The binder covers a patch of its target, an ADF-H domain-containing protein from the Pooideae grasses, that centers on a helical stretch and extends to nearby strands and loops, including the N-terminal tail. The binder is a nanobody of 118 residues, with three variable loops, CDR1 to CDR3, on a conserved framework.

Target sequence: MANASSGAGVHDDCNLRFVELKSKRLHRFITYKLENQKEIVVENIGERTATYEDFVSKLPENDCRFAVYDFDFFTAEDVPKSRIFYIFWSPDTAKVRSKMLYASSNEKFKRMLDGIQVEMQATDPSEISIDEIKDRAR

Starting nanobody: QVKLEESGGGLVQAGGSLRLSCAASGSISSITITGWFRQAPGKEREFVADISSEDDDTYYADSVKGRFTIYRDNYKNTVYLQMNSLKPEDTAVYYCNAFDFSLSKNYWGQGTQVTVSS

Co-folded model of the target and the binder:
Amino acid sequence: MANASSGAGVHDDCNLRFVELKSKRLHRFITYKLENQKEIVVENIGERTATYEDFVSKLPENDCRFAVYDFDFFTAEDVPKSRIFYIFWSPDTAKVRSKMLYASSNEKFKRMLDGIQVEMQATDPSEISIDEIKDRAR
Amino acid sequence: QVKLEESGGGLVQAGGSLRLSCAASGSISSITITGWFRQAPGKEREFVADISSEDDDTYYADSVKGRFTIYRDNYKNTVYLQMNSLKPEDTAVYYCNAFDFSLSKNYWGQGTQVTVSS
């Protein structure tokens, strides 16, 4: 039996803003944080004009986050497409307890966000480079 | 693989004490945090306490501070949770949890029931 259920609560805004990103394409990205070790809340919301570099700049060097990013690209036939990425940011420089708490909540939170197309976990910036994102989108 | 075996749960009167044990076995060299979560019926699983194998640093949820003490026995690869001054609100299934730093992965035990009668 998978131990995917965690005890962390999820603020209603988390899914609300995700649906805005997915269905209305209002946001480029959303970052989420675990507040008071009890509840996942929305932290940052990126506008559609935000770059991938803007997104990465919102990921703390020494702490964990969950994030979603709506990545636009063109197929080989020049057809515009998008992929919604879910990124579990868990840098090796984060406190071990933070890494543990986020990891314990990851599966439940990810499953609550219906419509994620690509899932990634990263412990350093090279694992979420724009080249890595492009490779996973195809 | 990491295997976690909990023991020590049971029925106790309010104000009483219990000690939970969690024995870890398997590929445990990368386990850096071991601790406890609990889940009451109809509620989310919540953090209780943990201890670092690196420096024995401990951390407690506010609801249990001063009543619960976590400690470890390195020779037995076992972590204990001493629960004193138990309240009916502490009634839950208690899950041992171990975090593997190298894999960034949590392992869970099967849980042990603690019931505190008023």

All structures here are modeled, so every effect on binding is a prediction rather than a measurement. Each candidate mutates the incumbent, the best nanobody so far, and is compared with it. Numbering runs sequentially along each chain rather than following an antibody scheme.

## Candidate 1: position 59

For tyrosine 59 to lysine, in CDR2, the model expects binding to fall. An aromatic ring gives way to a flexible, positively charged chain. Neither this candidate nor the starting nanobody docks in a trustworthy position, so no contact can be blamed.

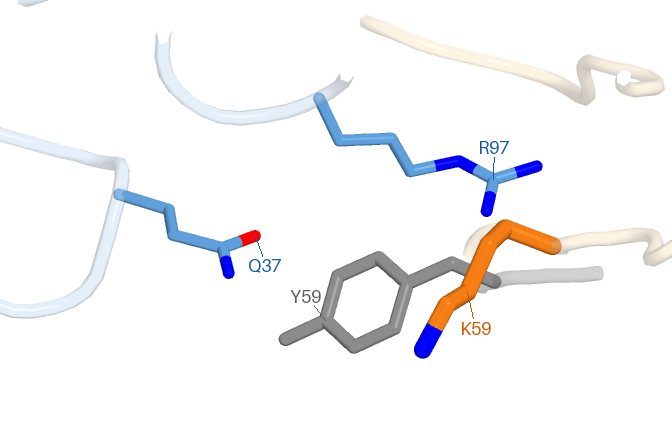
Tyrosine 59 to lysine with target Gln37 and Arg97, showing the old side chain in gray, the new one in orange and target residues in blue. Here and below, any dashes link polar atoms that lie close in one sampled model; some don't hold up in repeat predictions, and the text doesn't count them.

## Candidate 2: position 106

The mutation is tyrosine in place of asparagine 106, in CDR3, and predicted binding weakens. A small polar amide becomes a bulky ring, but with the docking still uncertain, the cause is unclear.

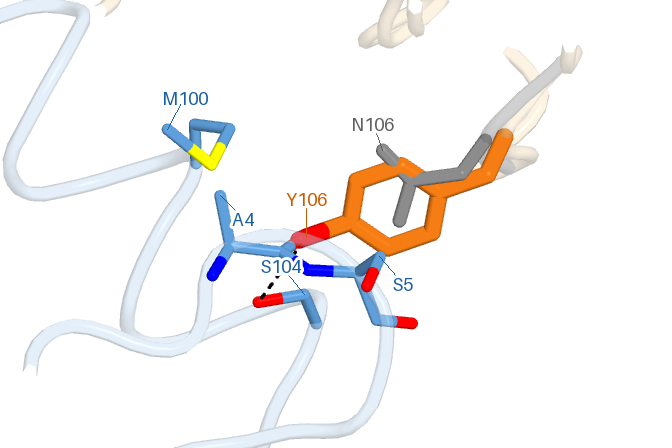
Asparagine 106 to tyrosine with target Met100 and Ser104, the old binder overlaid on the new pose.

## Candidate 3: position 99

With phenylalanine 99 to methionine, in CDR3, computed binding comes out weaker than the incumbent's. Methionine is still hydrophobic but lacks the rigid, flat ring. Neither version has dependable contacts to compare.

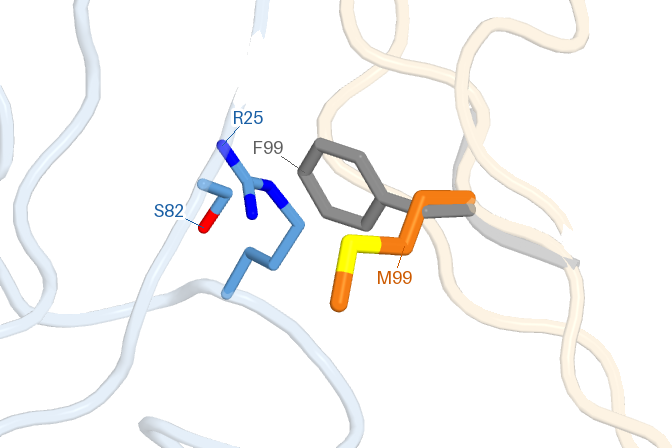
Phenylalanine 99 to methionine with target Arg25 and Ser82, the old binder overlaid on the new pose.

## Candidate 4: position 99 again

For phenylalanine 99 to histidine, the model expects binding to drop. This keeps a ring, though a smaller, more polar one, and the placement stays unresolved. Both results hint that neither hydrophobicity nor a ring alone replaces phenylalanine.

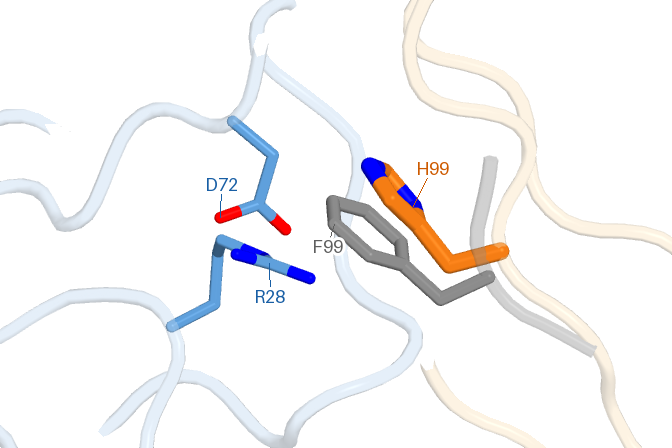
Phenylalanine 99 to histidine with target Arg28 and Asp72, the old binder overlaid on the new pose.

## Candidate 5: positions 57, 99 and 103

The mutations are aspartate 57 to glutamate in CDR2, with phenylalanine 99 to valine and leucine 103 to proline in CDR3, and predicted binding declines. They lengthen an acid, shrink a hydrophobic side chain and constrain the backbone. No reliable pose emerges, and their effects cannot be separated.

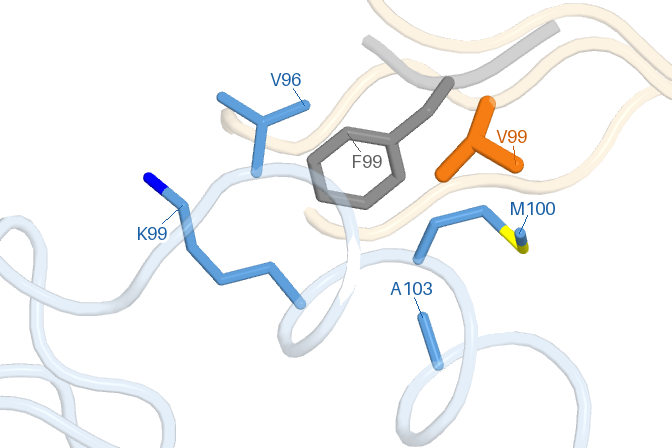
Phenylalanine 99 to valine with target Val96, Lys99, Met100 and Ala103.

## Candidate 6: position 59

With tyrosine 59 to methionine, modeled binding is weaker than the incumbent's. Unlike lysine, methionine is uncharged, so added charge cannot account for both losses. The missing tyrosine ring might, though no settled pose confirms it.

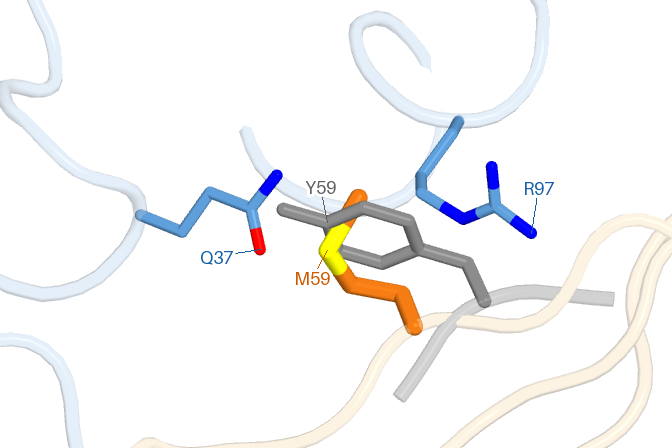
Tyrosine 59 to methionine with target Gln37 and Arg97.

## Candidate 7: positions 32, 99 and 101

For threonine 32 to isoleucine in CDR1, plus phenylalanine 99 to methionine and phenylalanine 101 to glycine in CDR3, the model expects binding to fall. CDR3 loses two rings, and docking remains uncertain. Met99 already fared worse alone, so this says little about its companions.

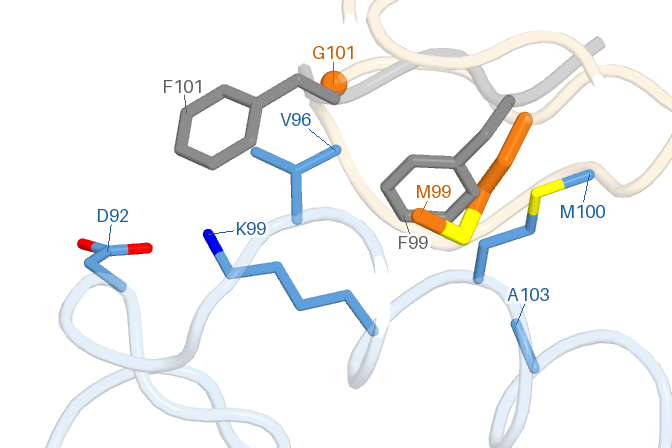
Phenylalanine 99 to methionine and phenylalanine 101 to glycine with target Asp92, Val96, Lys99 and Met100.

## Candidate 8: position 33

The mutation is isoleucine 33 to phenylalanine, in CDR1, and the prediction is weakened binding. The side chain stays nonpolar and grows, but the pose is too doubtful to show whether it crowds anything.

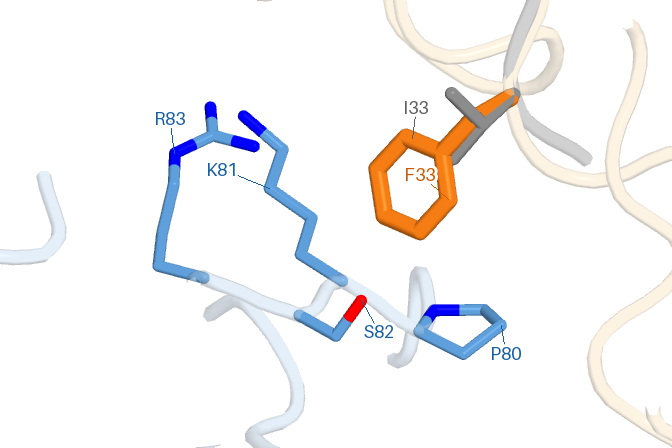
Isoleucine 33 to phenylalanine with target Pro80, Lys81, Ser82 and Arg83, the old binder overlaid on the new pose.

## Candidate 9: position 58

With threonine 58 to glutamate, computed binding comes out below the incumbent's. CDR2 gains another negative charge, but no dependable contacts explain the result.

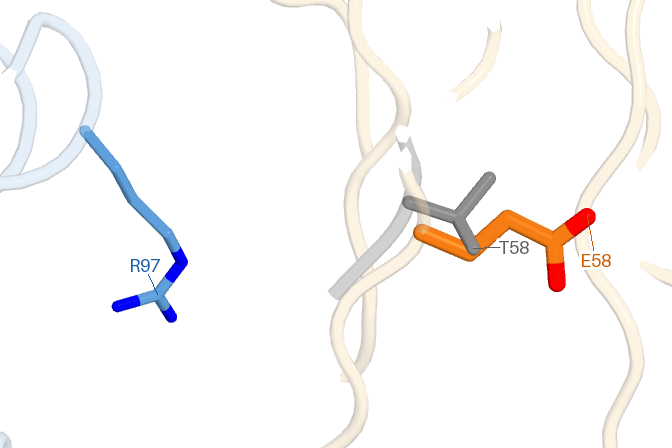
Threonine 58 to glutamate with target Arg97.

## Candidate 10: position 33

For isoleucine 33 to serine, the model expects weaker binding, again without placing the nanobody reliably. A small polar residue and a large aromatic one have both lost here, suggesting a preference for a medium-sized aliphatic chain.

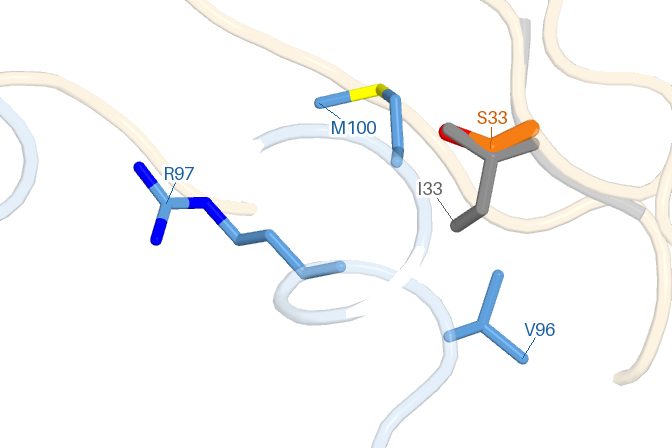
Isoleucine 33 to serine with target Val96, Arg97 and Met100.

## Candidate 11: position 59

The mutation is tyrosine 59 to histidine, and predicted binding slips below the incumbent's. The docking is still unsettled. If the ring matters here, histidine's may be too small or too polar.

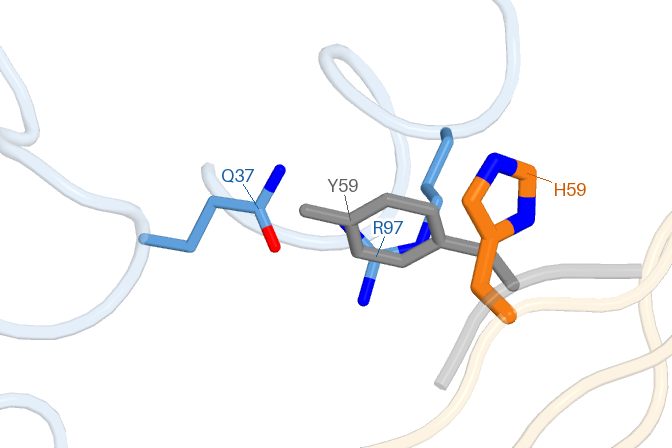
Tyrosine 59 to histidine with target Gln37 and Arg97.

## Candidate 12: position 50

With aspartate 50 to asparagine, in CDR2, modeled binding comes out weaker. The swap removes a negative charge while keeping the shape, but no credible pose identifies a partner for that charge. The starting nanobody remains the incumbent.

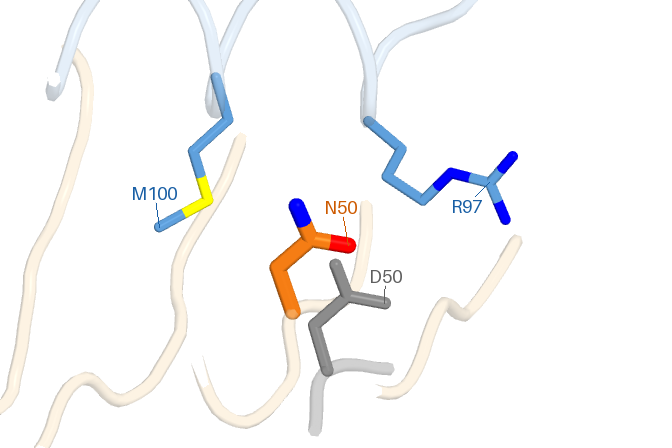
Aspartate 50 to asparagine with target Arg97 and Met100.

## Candidate 13: position 104

For serine 104 to isoleucine, in CDR3, the model expects binding to rise. The serine version had no reliable placement, whereas Ile104 rests against the target's Phe88, on a strand, and Ser90, in a loop. A branched hydrocarbon can cover an aromatic ring far better than serine's small polar side chain, which plausibly anchors the nanobody. This candidate becomes the incumbent.

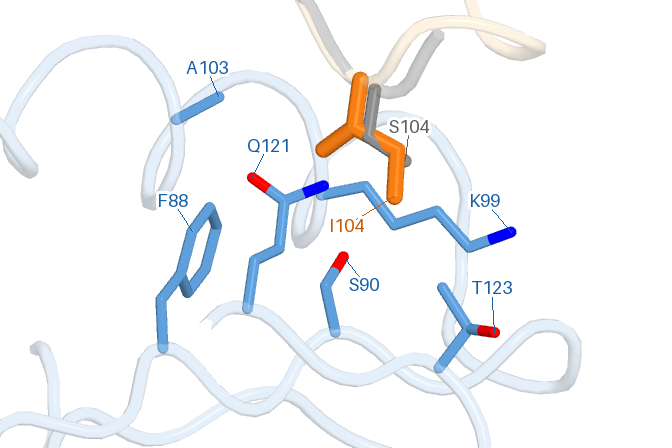
Serine 104 to isoleucine with target Phe88, Ser90, Lys99, Ala103, Gln121 and Thr123.

## Candidate 14: positions 33, 57 and 59

The mutations are isoleucine 33 to leucine in CDR1, with aspartate 57 to glutamate and tyrosine 59 to tryptophan in CDR2, and predicted binding improves greatly.

All three touch the target's Arg97. The binder's Ile33 lay against target Val96 and Met100; Leu33, branching farther from the backbone, keeps both and adds Arg97. Asp57 already formed a salt bridge with that arginine, and the longer Glu57 retains it while adding a hydrogen bond to the arginine's backbone. Tyr59 contacted target Gln37 and Arg97. Trp59 gives up tyrosine's hydrogen bond to Gln37, but still touches both residues and reaches target Leu101. The binder's framework Phe47 also comes to rest on target Met100.

Arginine offers both a charge and a long, partly nonpolar surface, so an acid flanked by hydrophobic side chains probably suits it. No mutation can claim the gain alone, and Glu57 also appeared in the losing candidate 5. All three join Ile104 in the new incumbent.

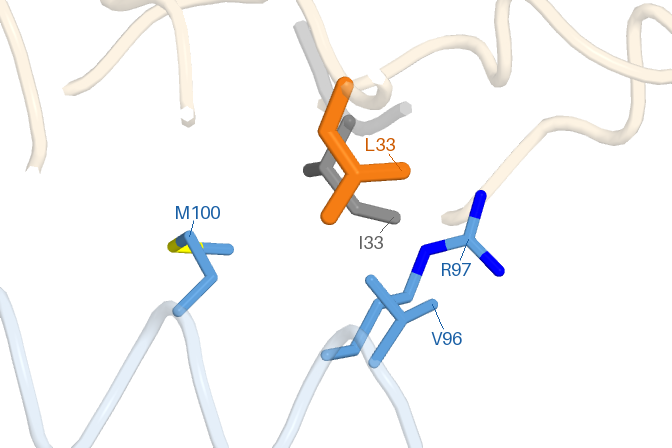
Isoleucine 33 to leucine with target Val96, Arg97 and Met100.

## Candidate 15: position 99

With phenylalanine 99 to glycine, computed binding comes out far weaker than the incumbent's. The binder's Phe99 was nestled against Val96, Lys99 and Met100 on the target helix. Glycine removes the side chain and loosens the backbone, and the model can no longer place the nanobody reliably. Every substitution tried here has been in a losing candidate, suggesting a need for a large, flat hydrophobic group. Phe99 stays.

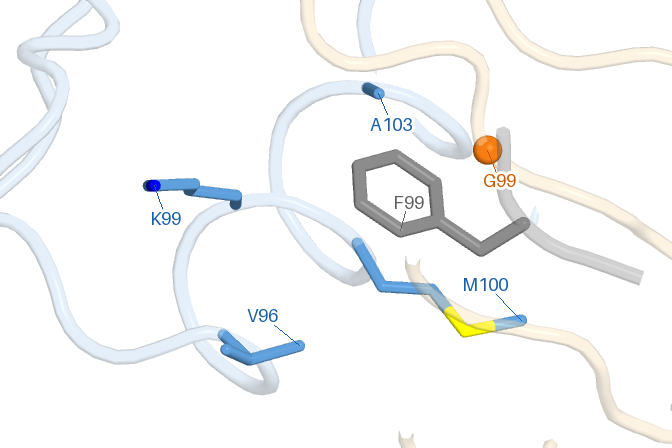
Phenylalanine 99 to glycine with target Val96, Lys99, Met100 and Ala103.

## Candidate 16: position 101

For phenylalanine 101 to serine, in CDR3, the model expects binding to rise. Neither residue touches the target consistently, so contacts do not explain the gain. Shedding an unused hydrophobic ring may help the loop settle, although the glycine tried among other mutations in candidate 7 cannot test that idea. Ser101 is kept.

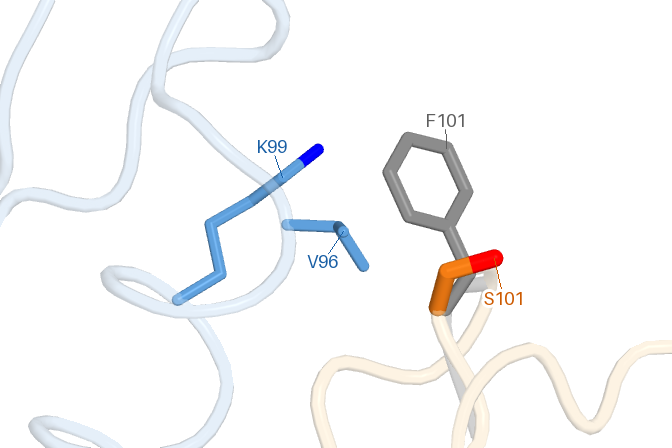
Phenylalanine 101 to serine with target Val96 and Lys99.

## What this target wants

The best design overall is candidate 16, carrying Leu33, Glu57, Trp59, Ser101 and Ile104. It is predicted to bind far better than the starting nanobody, with moderate confidence in its interface.

Final nanobody: QVKLEESGGGLVQAGGSLRLSCAASGSISSITLTGWFRQAPGKEREFVADISSEDDETWYADSVKGRFTIYRDNYKNTVYLQMNSLKPEDTAVYYCNAFDSSLIKNYWGQGTQVTVSS

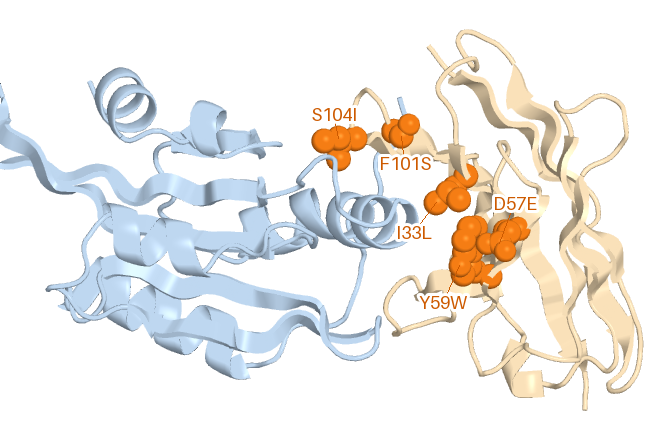
The final complex, with the target in pale blue, the binder in pale orange and the mutated side chains as orange spheres.

The predictions favor hydrophobic cover for the target helix around Val96 and Met100, supplied by the binder's Leu33 and Phe99, with framework Phe37 and Phe47 also meeting Met100. They favor a branched nonpolar side chain at binder position 104, against target Phe88 and Ser90. Target Arg97 appears to suit an aliphatic chain at 33 and a large aromatic at 59. Glu57 belongs to the same favored trio, but its bonds to Arg97 are not among the final model's contacts, so its role is less certain.

Unchanged residues complete the interface. The binder's Asn106 hydrogen-bonds to the backbone of target Met100, its Glu44 forms a salt bridge with target Lys108, and its Arg45 and Trp108 lean on the target's N-terminal tail.

The clearest thing to avoid is stripping the side chain from Phe99, whereas binder position 101 is predicted to do better with serine than phenylalanine. More tentatively, since these results come from uncertain poses, the predictions disfavor serine or phenylalanine at 33, asparagine at 50, glutamate at 58, lysine, methionine or histidine at 59, methionine or histidine at 99, and tyrosine at 106.